# A minibinder against an Odoribacteraceae RNA polymerase sigma-70 factor

The starting design is a 64-residue helical minibinder that lies against helices of the target, an RNA polymerase sigma-70 factor from Odoribacteraceae. All structures and binding effects here are predicted by computer, and none has been measured.

Target sequence: MKSSETDITFLNKLNARDHEAFKQLFREYFQDIAYYSSKILKDTDVAEDVAQDVFIRLWEKENYFENYLALKSYLYLSARNGCLNYIKHHNIVLEHAQNLVQEETDEQTWDTIVESEIISLLSDYIRHLPGECAKIMELVMQGYNSTEISTLTGASSSTVRSQKQRGISLLKKMVSPELYTLLVLFLQQNN

Starting binder sequence: SDKPLNEMTADELKQYIEDFARENGMSLLSAIARVIMMAVAGGVDSSITVEAVQSAVEDQKRRQ

The predicted pose of the binder on its target:
Amino acid sequence: MKSSETDITFLNKLNARDHEAFKQLFREYFQDIAYYSSKILKDTDVAEDVAQDVFIRLWEKENYFENYLALKSYLYLSARNGCLNYIKHHNIVLEHAQNLVQEETDEQTWDTIVESEIISLLSDYIRHLPGECAKIMELVMQGYNSTEISTLTGASSSTVRSQKQRGISLLKKMVSPELYTLLVLFLQQNN
Amino acid sequence: SDKPLNEMTADELKQYIEDFARENGMSLLSAIARVIMMAVAGGVDSSITVEAVQSAVEDQKRRQ
Repeated sequence: MKSSETDITFLNKLNARDHEAFKQLFREYFQDIAYYSSKILKDTDVAEDVAQDVFIRLWEKENYFENYLALKSYLYLSARNGCLNYIKHHNIVLEHAQNLVQEETDEQTWDTIVESEIISLLSDYIRHLPGECAKIMELVMQGYNSTEISTLTGASSSTVRSQKQRGISLLKKMVSPELYTLLVLFLQQNN
Repeated sequence: SDKPLNEMTADELKQYIEDFARENGMSLLSAIARVIMMAVAGGVDSSITVEAVQSAVEDQKRRQ
């Protein structure tokens, strides 16, 4: 969990437009929102611009969040809408474009939010894997298939697959049974 | 919900997962993942959480 999520006063401070609460939210969520946007756009630089716009809008508008889930939903829905506006403005065709436009939180948006949270929860464990294994598992958790990872890293597809198996086996030893269950369910969903 | 997660049996937690999915418009998988995160934070025994999740997944497979 994020430090802001376990701080019972954080939401009250954010709702009161406290500058330090906003800065903490930005530090904790910017990378998650940028990664989420990059899964939609397949363009890291544009995804970072979208994530920046999410936080600019949050700061500029008077928002009130009843609970932390509402805050998370706002961040990811705003990012999704920002990505869709970029795609429409630039006439871009993406493989998954038909799954993108929503004015309210739906099952697909929740699935994307939950995937990003699983990645965040497991990220520290993944960074502690042996070097090449850590890099490959980071890309696996971002939704890249073995062919894409092979292209990105220069490793053969068989090396990518063996390092993925190694990473899963090591994570099983490092994490609790419920976190391992999350990993397995996540990987089954993304195959 | 009035009952703390760490006081639930596996059957109760399974039902909580299914209710959570319905009430929030989530897929069962997303509800499972979210409730696992809540259970870890709430100090729920790993064996109870895993049993509830396995049971919910098995029930979904039977309905399909």

Binder helix 2 runs across the target's hydrophobic Val114, Ile118, Leu182 and Leu185, a patch bordered by acidic residues. The preceding loop meets target Glu107, Trp110 and Asp111, while helix 3 rests on target Pro177 and Glu178. Each round makes replacements in the baseline, the best binder up to that point, and is compared with it.

## Helix 2 and its flanks

Round 1 combines serine 27 to arginine, isoleucine 36 to phenylalanine, valine 50 to asparagine and valine 53 to tyrosine, and the binder is predicted to bind far worse. In the baseline, Ser27 hydrogen-bonds to target Glu107 and Asp111, Ile36 and Val50 pack around target Glu178, and Val53 only grazes the target. Larger side chains may crowd the interface, but the variant has no reliable pose to confirm this.

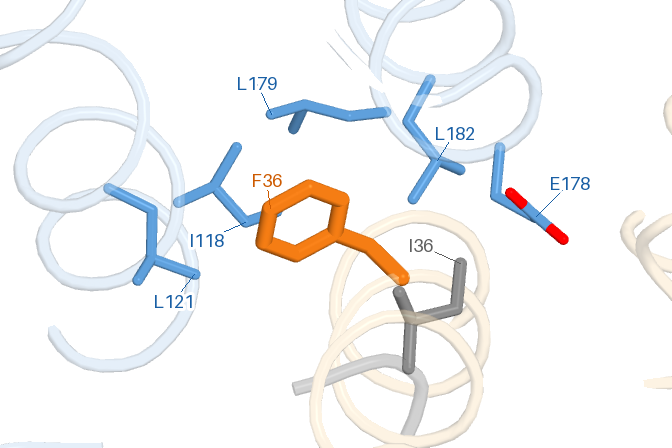
Isoleucine 36 to phenylalanine near target Ile118, Glu178 and Leu182, with the old side chain gray, the new one orange and target residues blue. In every panel, a dashed line is a polar contact in that particular model; the text goes by what most predictions agree on, which may be fewer bonds.

In round 2, alanine 33 to tyrosine greatly strengthens predicted binding. Alanine reaches target Ile118 and Leu182, and tyrosine keeps both while adding Val114 and Glu117. The ring probably fills space that a methyl group leaves empty, outweighing a lost salt bridge between binder Arg34 and target Glu117. Tyr33 joins the baseline.

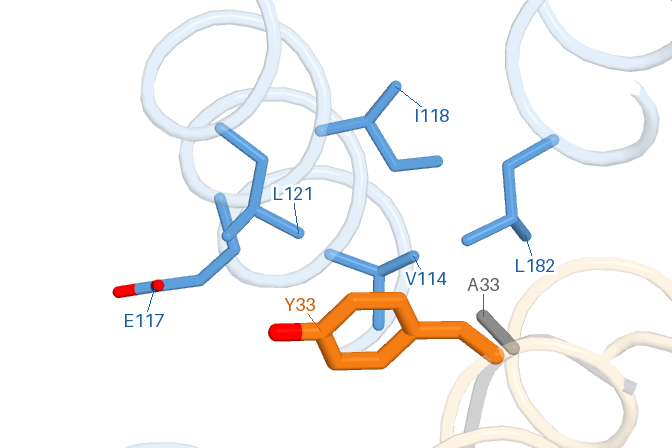
Alanine 33 to tyrosine by target Val114, Glu117, Ile118 and Leu182, with the old binder laid onto the new pose.

Round 3, serine 30 to alanine, is predicted to be affinity-neutral. The hydrogen bond to target Asp111 goes and the packing on Val114 stays, which suggests the hydroxyl adds little. The baseline is unchanged.

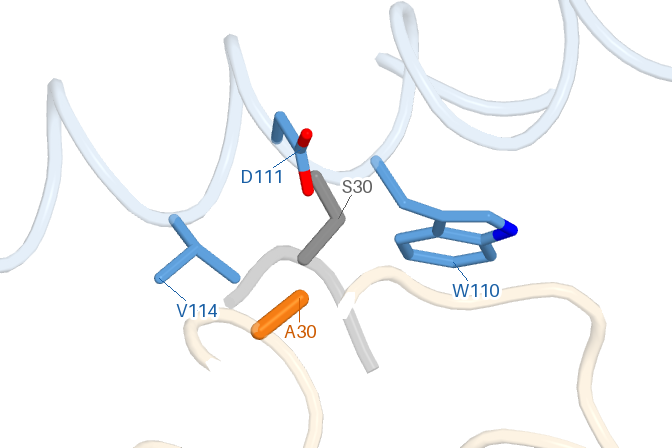
Serine 30 to alanine beside target Trp110, Asp111 and Val114.

## Helix 3 and the periphery

Round 4 pairs aspartate 2 to serine with serine 46 to alanine, and the computed outcome is flat. Position 2 has no lasting target contact either way. Ala46 still rests on target Pro177 but cannot hydrogen-bond to Glu178, and the pose shifts. Neither replacement is kept.

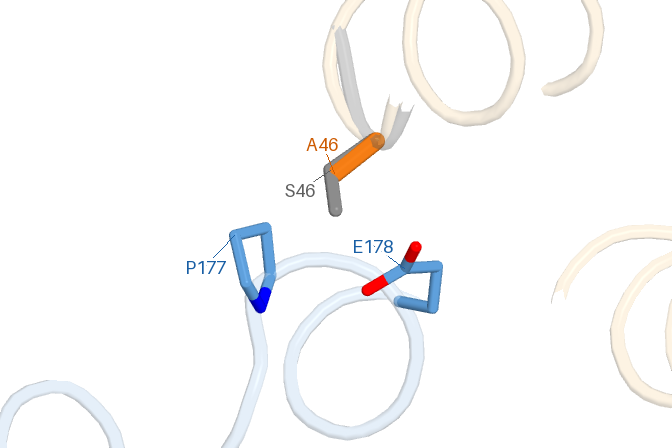
Serine 46 to alanine by target Pro177 and Glu178, with the old binder laid onto the new pose.

With phenylalanine 20 to valine in round 5, the modelled interaction roughly matches that of the baseline. Neither side chain steadily touches the target from this helix 1 position, and Phe20 stays.

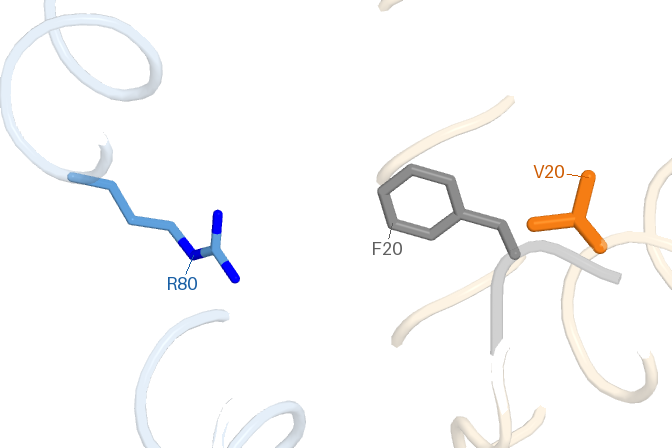
Phenylalanine 20 to valine, with target Arg80 drawn.

Round 6 makes methionine 38 to phenylalanine and serine 46 to glutamine, which are predicted to compromise binding severely. Phe38 reaches target Met1, where methionine had no steady contact, and Gln46 packs against target Pro177 and Glu178 without serine's hydrogen bond. Binder Arg34 moves from one like charge, target Arg80, to another, Lys72, and binder Met37 and Val40 each lose a contact. The added bulk may disturb the fit, but neither replacement can be singled out.

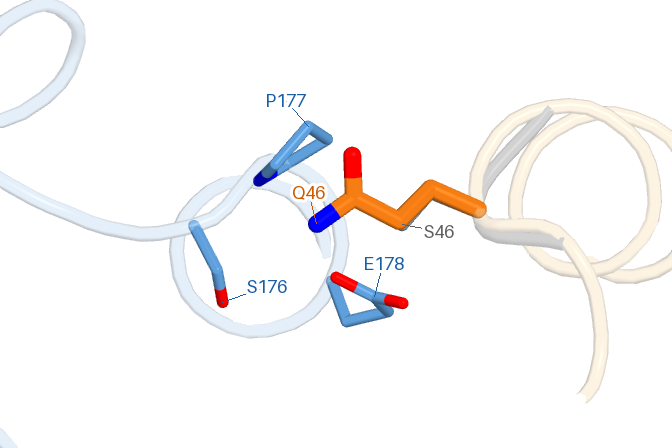
Serine 46 to glutamine by target Ser176, Pro177 and Glu178, with the old binder laid onto the new pose.

Given serine 46 to alanine alone in round 7, the binder is expected to bind no differently. Again the contact with target Pro177 survives and the hydrogen bond to Glu178 does not, so that bond looks dispensable. The baseline keeps Ser46.

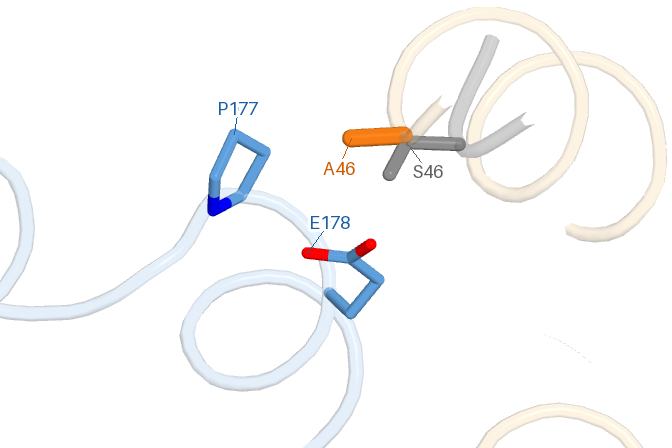
Serine 46 to alanine next to target Pro177 and Glu178.

## The face around target Val114

In round 8, aspartate 2 to serine with arginine 34 to phenylalanine strengthens predicted binding. Arg34 sits near the like charge of target Arg80, whereas Phe34 packs on target Trp110 and Val114 in a shifted pose. Ser2 still makes no steady contact and showed no benefit in round 4. Trading repulsion for aromatic packing is therefore the likelier cause, though Phe34 is not tested alone. Both replacements enter the baseline.

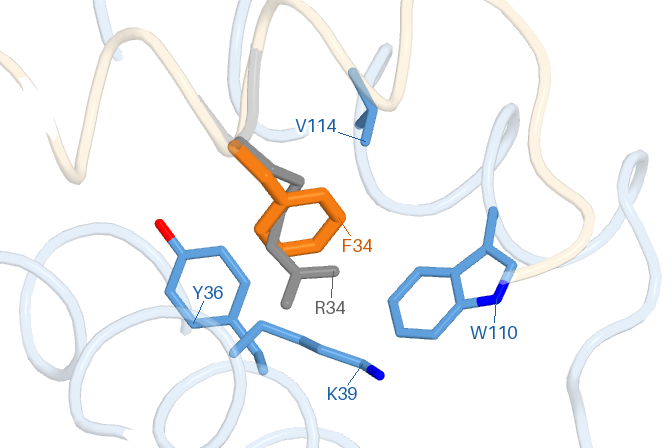
Arginine 34 to phenylalanine among target Tyr36, Lys39, Trp110 and Val114, with the old binder laid onto the new pose.

Round 9 brings tyrosine 16 to phenylalanine, leucine 29 to phenylalanine, serine 30 to alanine and glycine 42 to aspartate, together a predicted affinity-enhancing change. Leu29 touches target Leu185 and Gln189, and Phe29 extends this to Val114, Glu115, Ile118 and Phe186. Ala30 gives up the bond to target Asp111 and adds packing on Trp110, while positions 16 and 42 stay clear of the target. Wider hydrophobic coverage is a plausible explanation, though the gain belongs to the set. All four are carried forward.

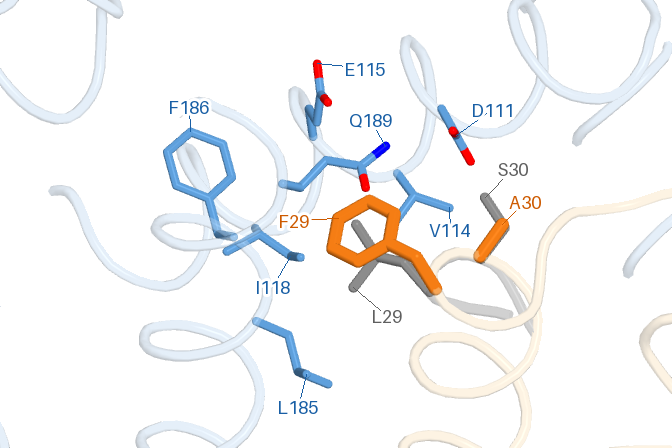
Leucine 29 to phenylalanine and serine 30 to alanine by target Val114, Ile118, Leu185 and Phe186, with the old binder laid onto the new pose.

Round 10 makes asparagine 24 to aspartate, phenylalanine 29 to serine, alanine 30 to glycine and tyrosine 33 to asparagine, and the computed outcome is strongly negative. In the baseline, Asn24 touches target Leu69, and the other three cover the hydrophobic patch, with Tyr33 now also hydrogen-bonding to target Lys72 and Glu117. No dependable pose emerges for the variant, probably because so much nonpolar surface is removed at once.

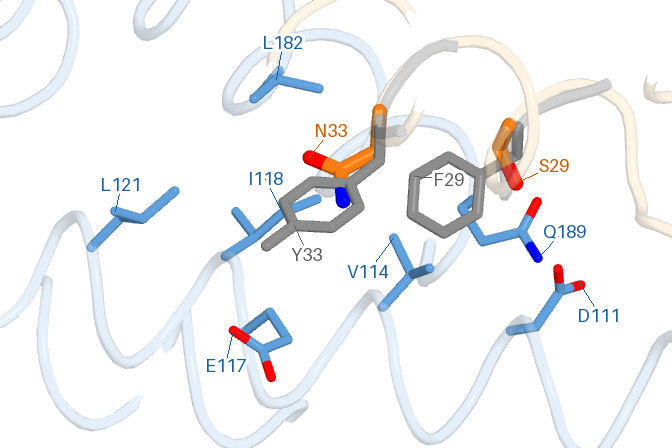
Phenylalanine 29 to serine and tyrosine 33 to asparagine near target Val114, Glu117, Ile118 and Leu182, with the variant laid onto the earlier pose.

Carrying phenylalanine 29 to leucine and serine 46 to glycine in round 11, the binder forms a weaker modelled interaction. Leu29 loses the ring's contacts with target Val114, Glu115 and Phe186, Gly46 leaves Pro177 and only brushes Glu178, and the pose shifts. This fits a preference for phenylalanine at 29, but the glycine may share the cost.

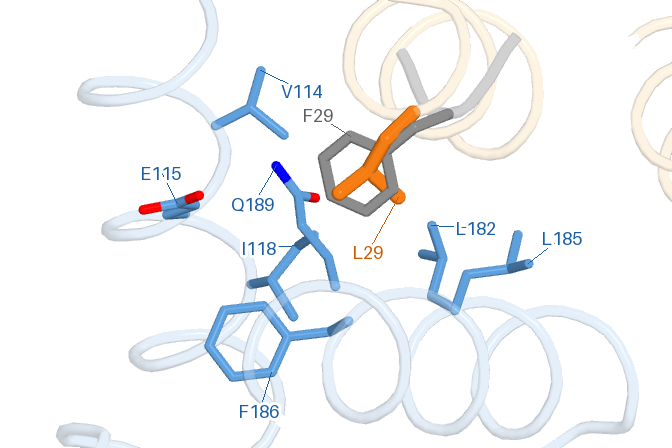
Phenylalanine 29 to leucine among target Val114, Ile118, Leu185 and Phe186.

## The acidic borders

In round 12, serine 27 to glutamate is predicted to compromise binding. Serine hydrogen-bonds to target Asp111, whereas glutamate merely lies against it, and the binder shifts. A negative charge so near target Asp111 and Glu107 is probably repelled.

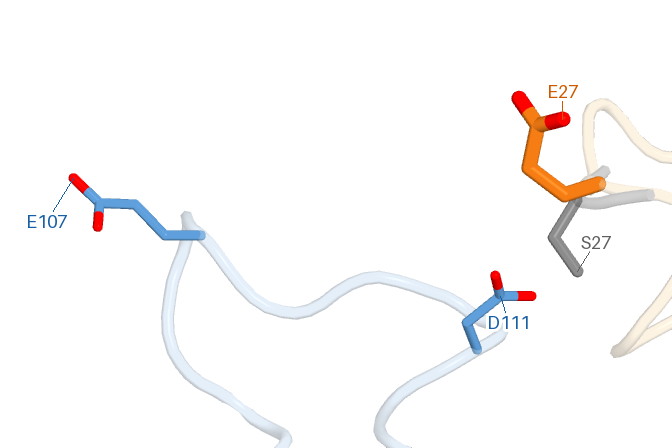
Serine 27 to glutamate beside target Glu107 and Asp111.

With valine 40 to arginine in round 13, the binder is predicted to bind worse. Valine packs on target Glu178, and arginine adds a salt bridge to it and a contact with Leu179. These contacts do not explain the loss, though immobilizing and desolvating a long charged side chain may cost more than the bridge returns.

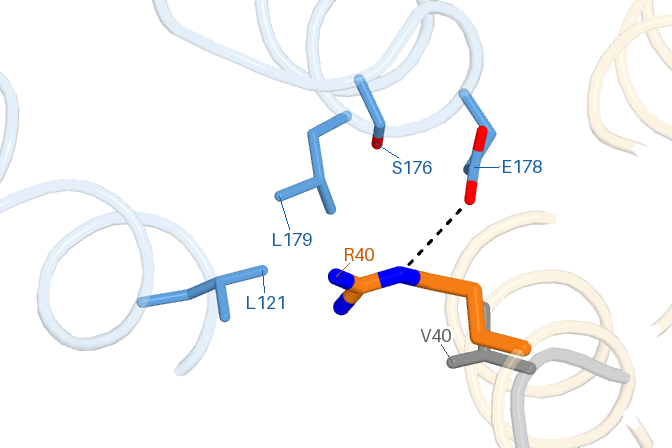
Valine 40 to arginine near target Leu121, Glu178 and Leu179.

## Along helices 2 and 3

In round 14, alanine 30 to glycine weakens predicted binding. The methyl group's packing on target Trp110 and Val114 gives way to a backbone hydrogen bond with Trp110. The pose shifts, taking binder Phe29 off target Phe186 and binder Tyr33 off Ile118. Since serine and alanine perform alike here, a small side chain probably helps to seat the helix, and glycine may also make it more flexible.

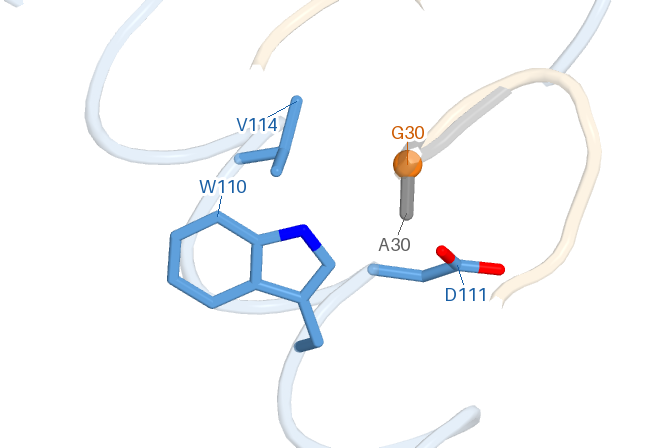
Alanine 30 to glycine by target Trp110, Asp111 and Val114, with the old binder laid onto the new pose.

Round 15, tyrosine 33 to phenylalanine with valine 53 to isoleucine, is a predicted affinity-reducing change. Phe33 keeps the ring's packing but loses the hydrogen bonds to target Lys72 and Glu117. Ile53 touches target Thr181 just as valine does. The missing hydroxyl is the more apparent cause, although it is not isolated.

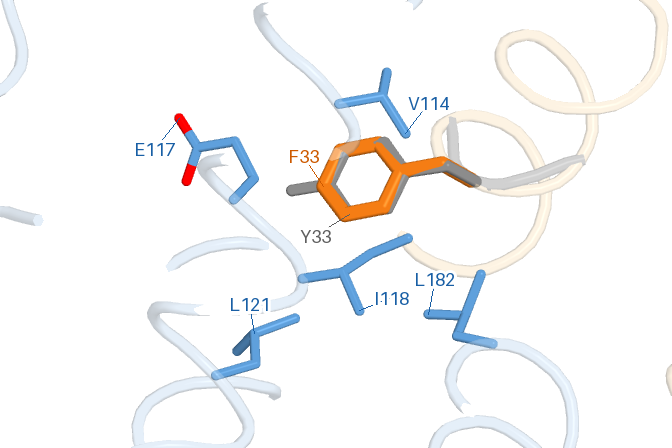
Tyrosine 33 to phenylalanine by target Val114, Glu117, Ile118 and Leu182, with the old binder laid onto the new pose.

Round 16 pairs alanine 41 to glycine with threonine 49 to serine, and the computed outcome is negative. Position 41 hardly reaches the target in either form, while Ser49 trades threonine's packing on target Glu178 for a hydrogen bond to Thr181. Lost packing or a less stable helix 2 could account for the result.

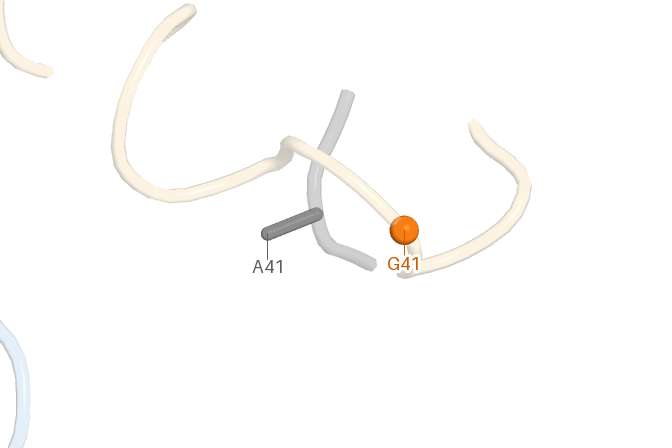
Alanine 41 to glycine, with the old binder laid onto the new pose and no target residue close enough to draw.

Carrying glycine 25 to serine, phenylalanine 29 to methionine, alanine 30 to glutamate and methionine 37 to glutamine in round 17, the binder forms a far weaker modelled interaction. Met29 misses target Ile118, Leu185 and Phe186, Gln37 loses the packing on target Met1, and position 25 remains marginal. Glu30 gains a salt bridge to target Arg80, but the pose shifts and binder Tyr33 leaves target Ile118. The new charge pair apparently cannot make up for the lost packing.

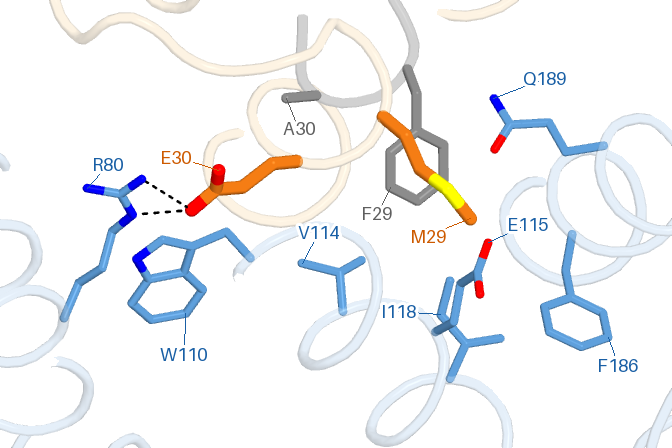
Phenylalanine 29 to methionine and alanine 30 to glutamate among target Arg80, Trp110, Val114 and Ile118.

In round 18, isoleucine 32 to glutamate is predicted to compromise binding severely. Both side chains touch target Leu185, but glutamate brings a charge to that nonpolar surface, which is probably costly. The pose shifts, and binder Ser46 and Thr49 lose their packing on target Pro177 and Glu178, respectively.

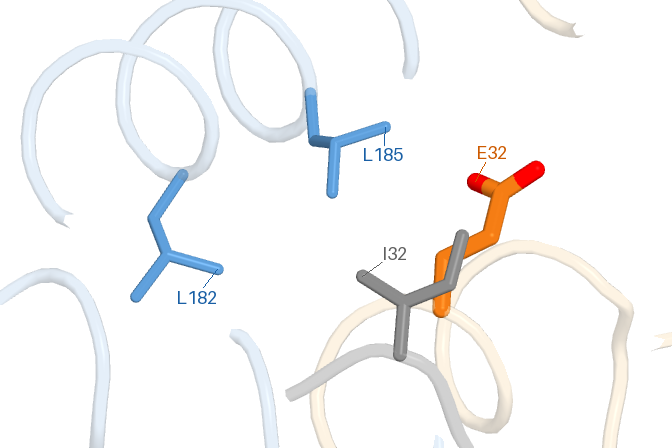
Isoleucine 32 to glutamate beside target Leu182 and Leu185.

## The whole interface

The best design is the baseline from round 9, which has a confidently modelled interface and is predicted to bind far better than the start. It carries Ser2, Phe16, Phe29, Ala30, Tyr33, Phe34 and Asp42.

Final binder sequence: SSKPLNEMTADELKQFIEDFARENGMSLFAAIYFVIMMAVADGVDSSITVEAVQSAVEDQKRRQ

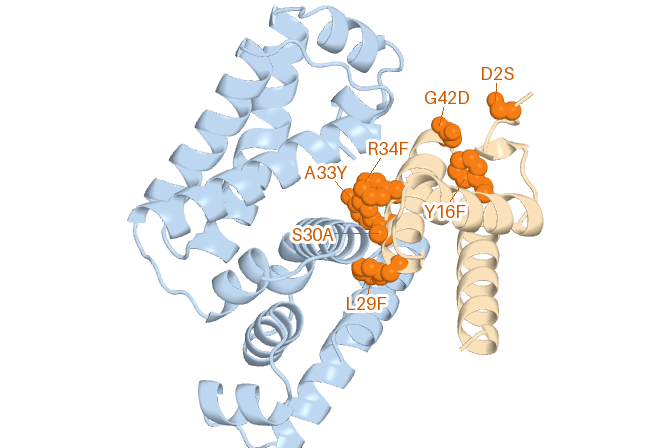
The final complex, with the target pale blue, the binder pale orange and side chains that differ from the start as orange spheres.

The predictions favor a binder whose helix 2 covers the target's hydrophobic patch with aromatic rings. Tyrosine at binder position 33 has the clearest support, packing on target Val114, Ile118 and Leu182 while its hydroxyl reaches Lys72 and Glu117. Phenylalanines at 29, toward target Leu185 and Phe186, and at 34, against target Trp110, are also favored, though each is tested only with other replacements.

Around the rings, the predictions favor a small side chain at binder position 30, nonpolar isoleucine at 32, serine at 27 facing target Asp111, and compact valine at 40. Binder position 46 accepts serine or alanine against target Pro177. The predictions argue against glycine at 30, glutamate at 27 or 32, arginine at 40, and trading hydrophobic coverage for salt bridges.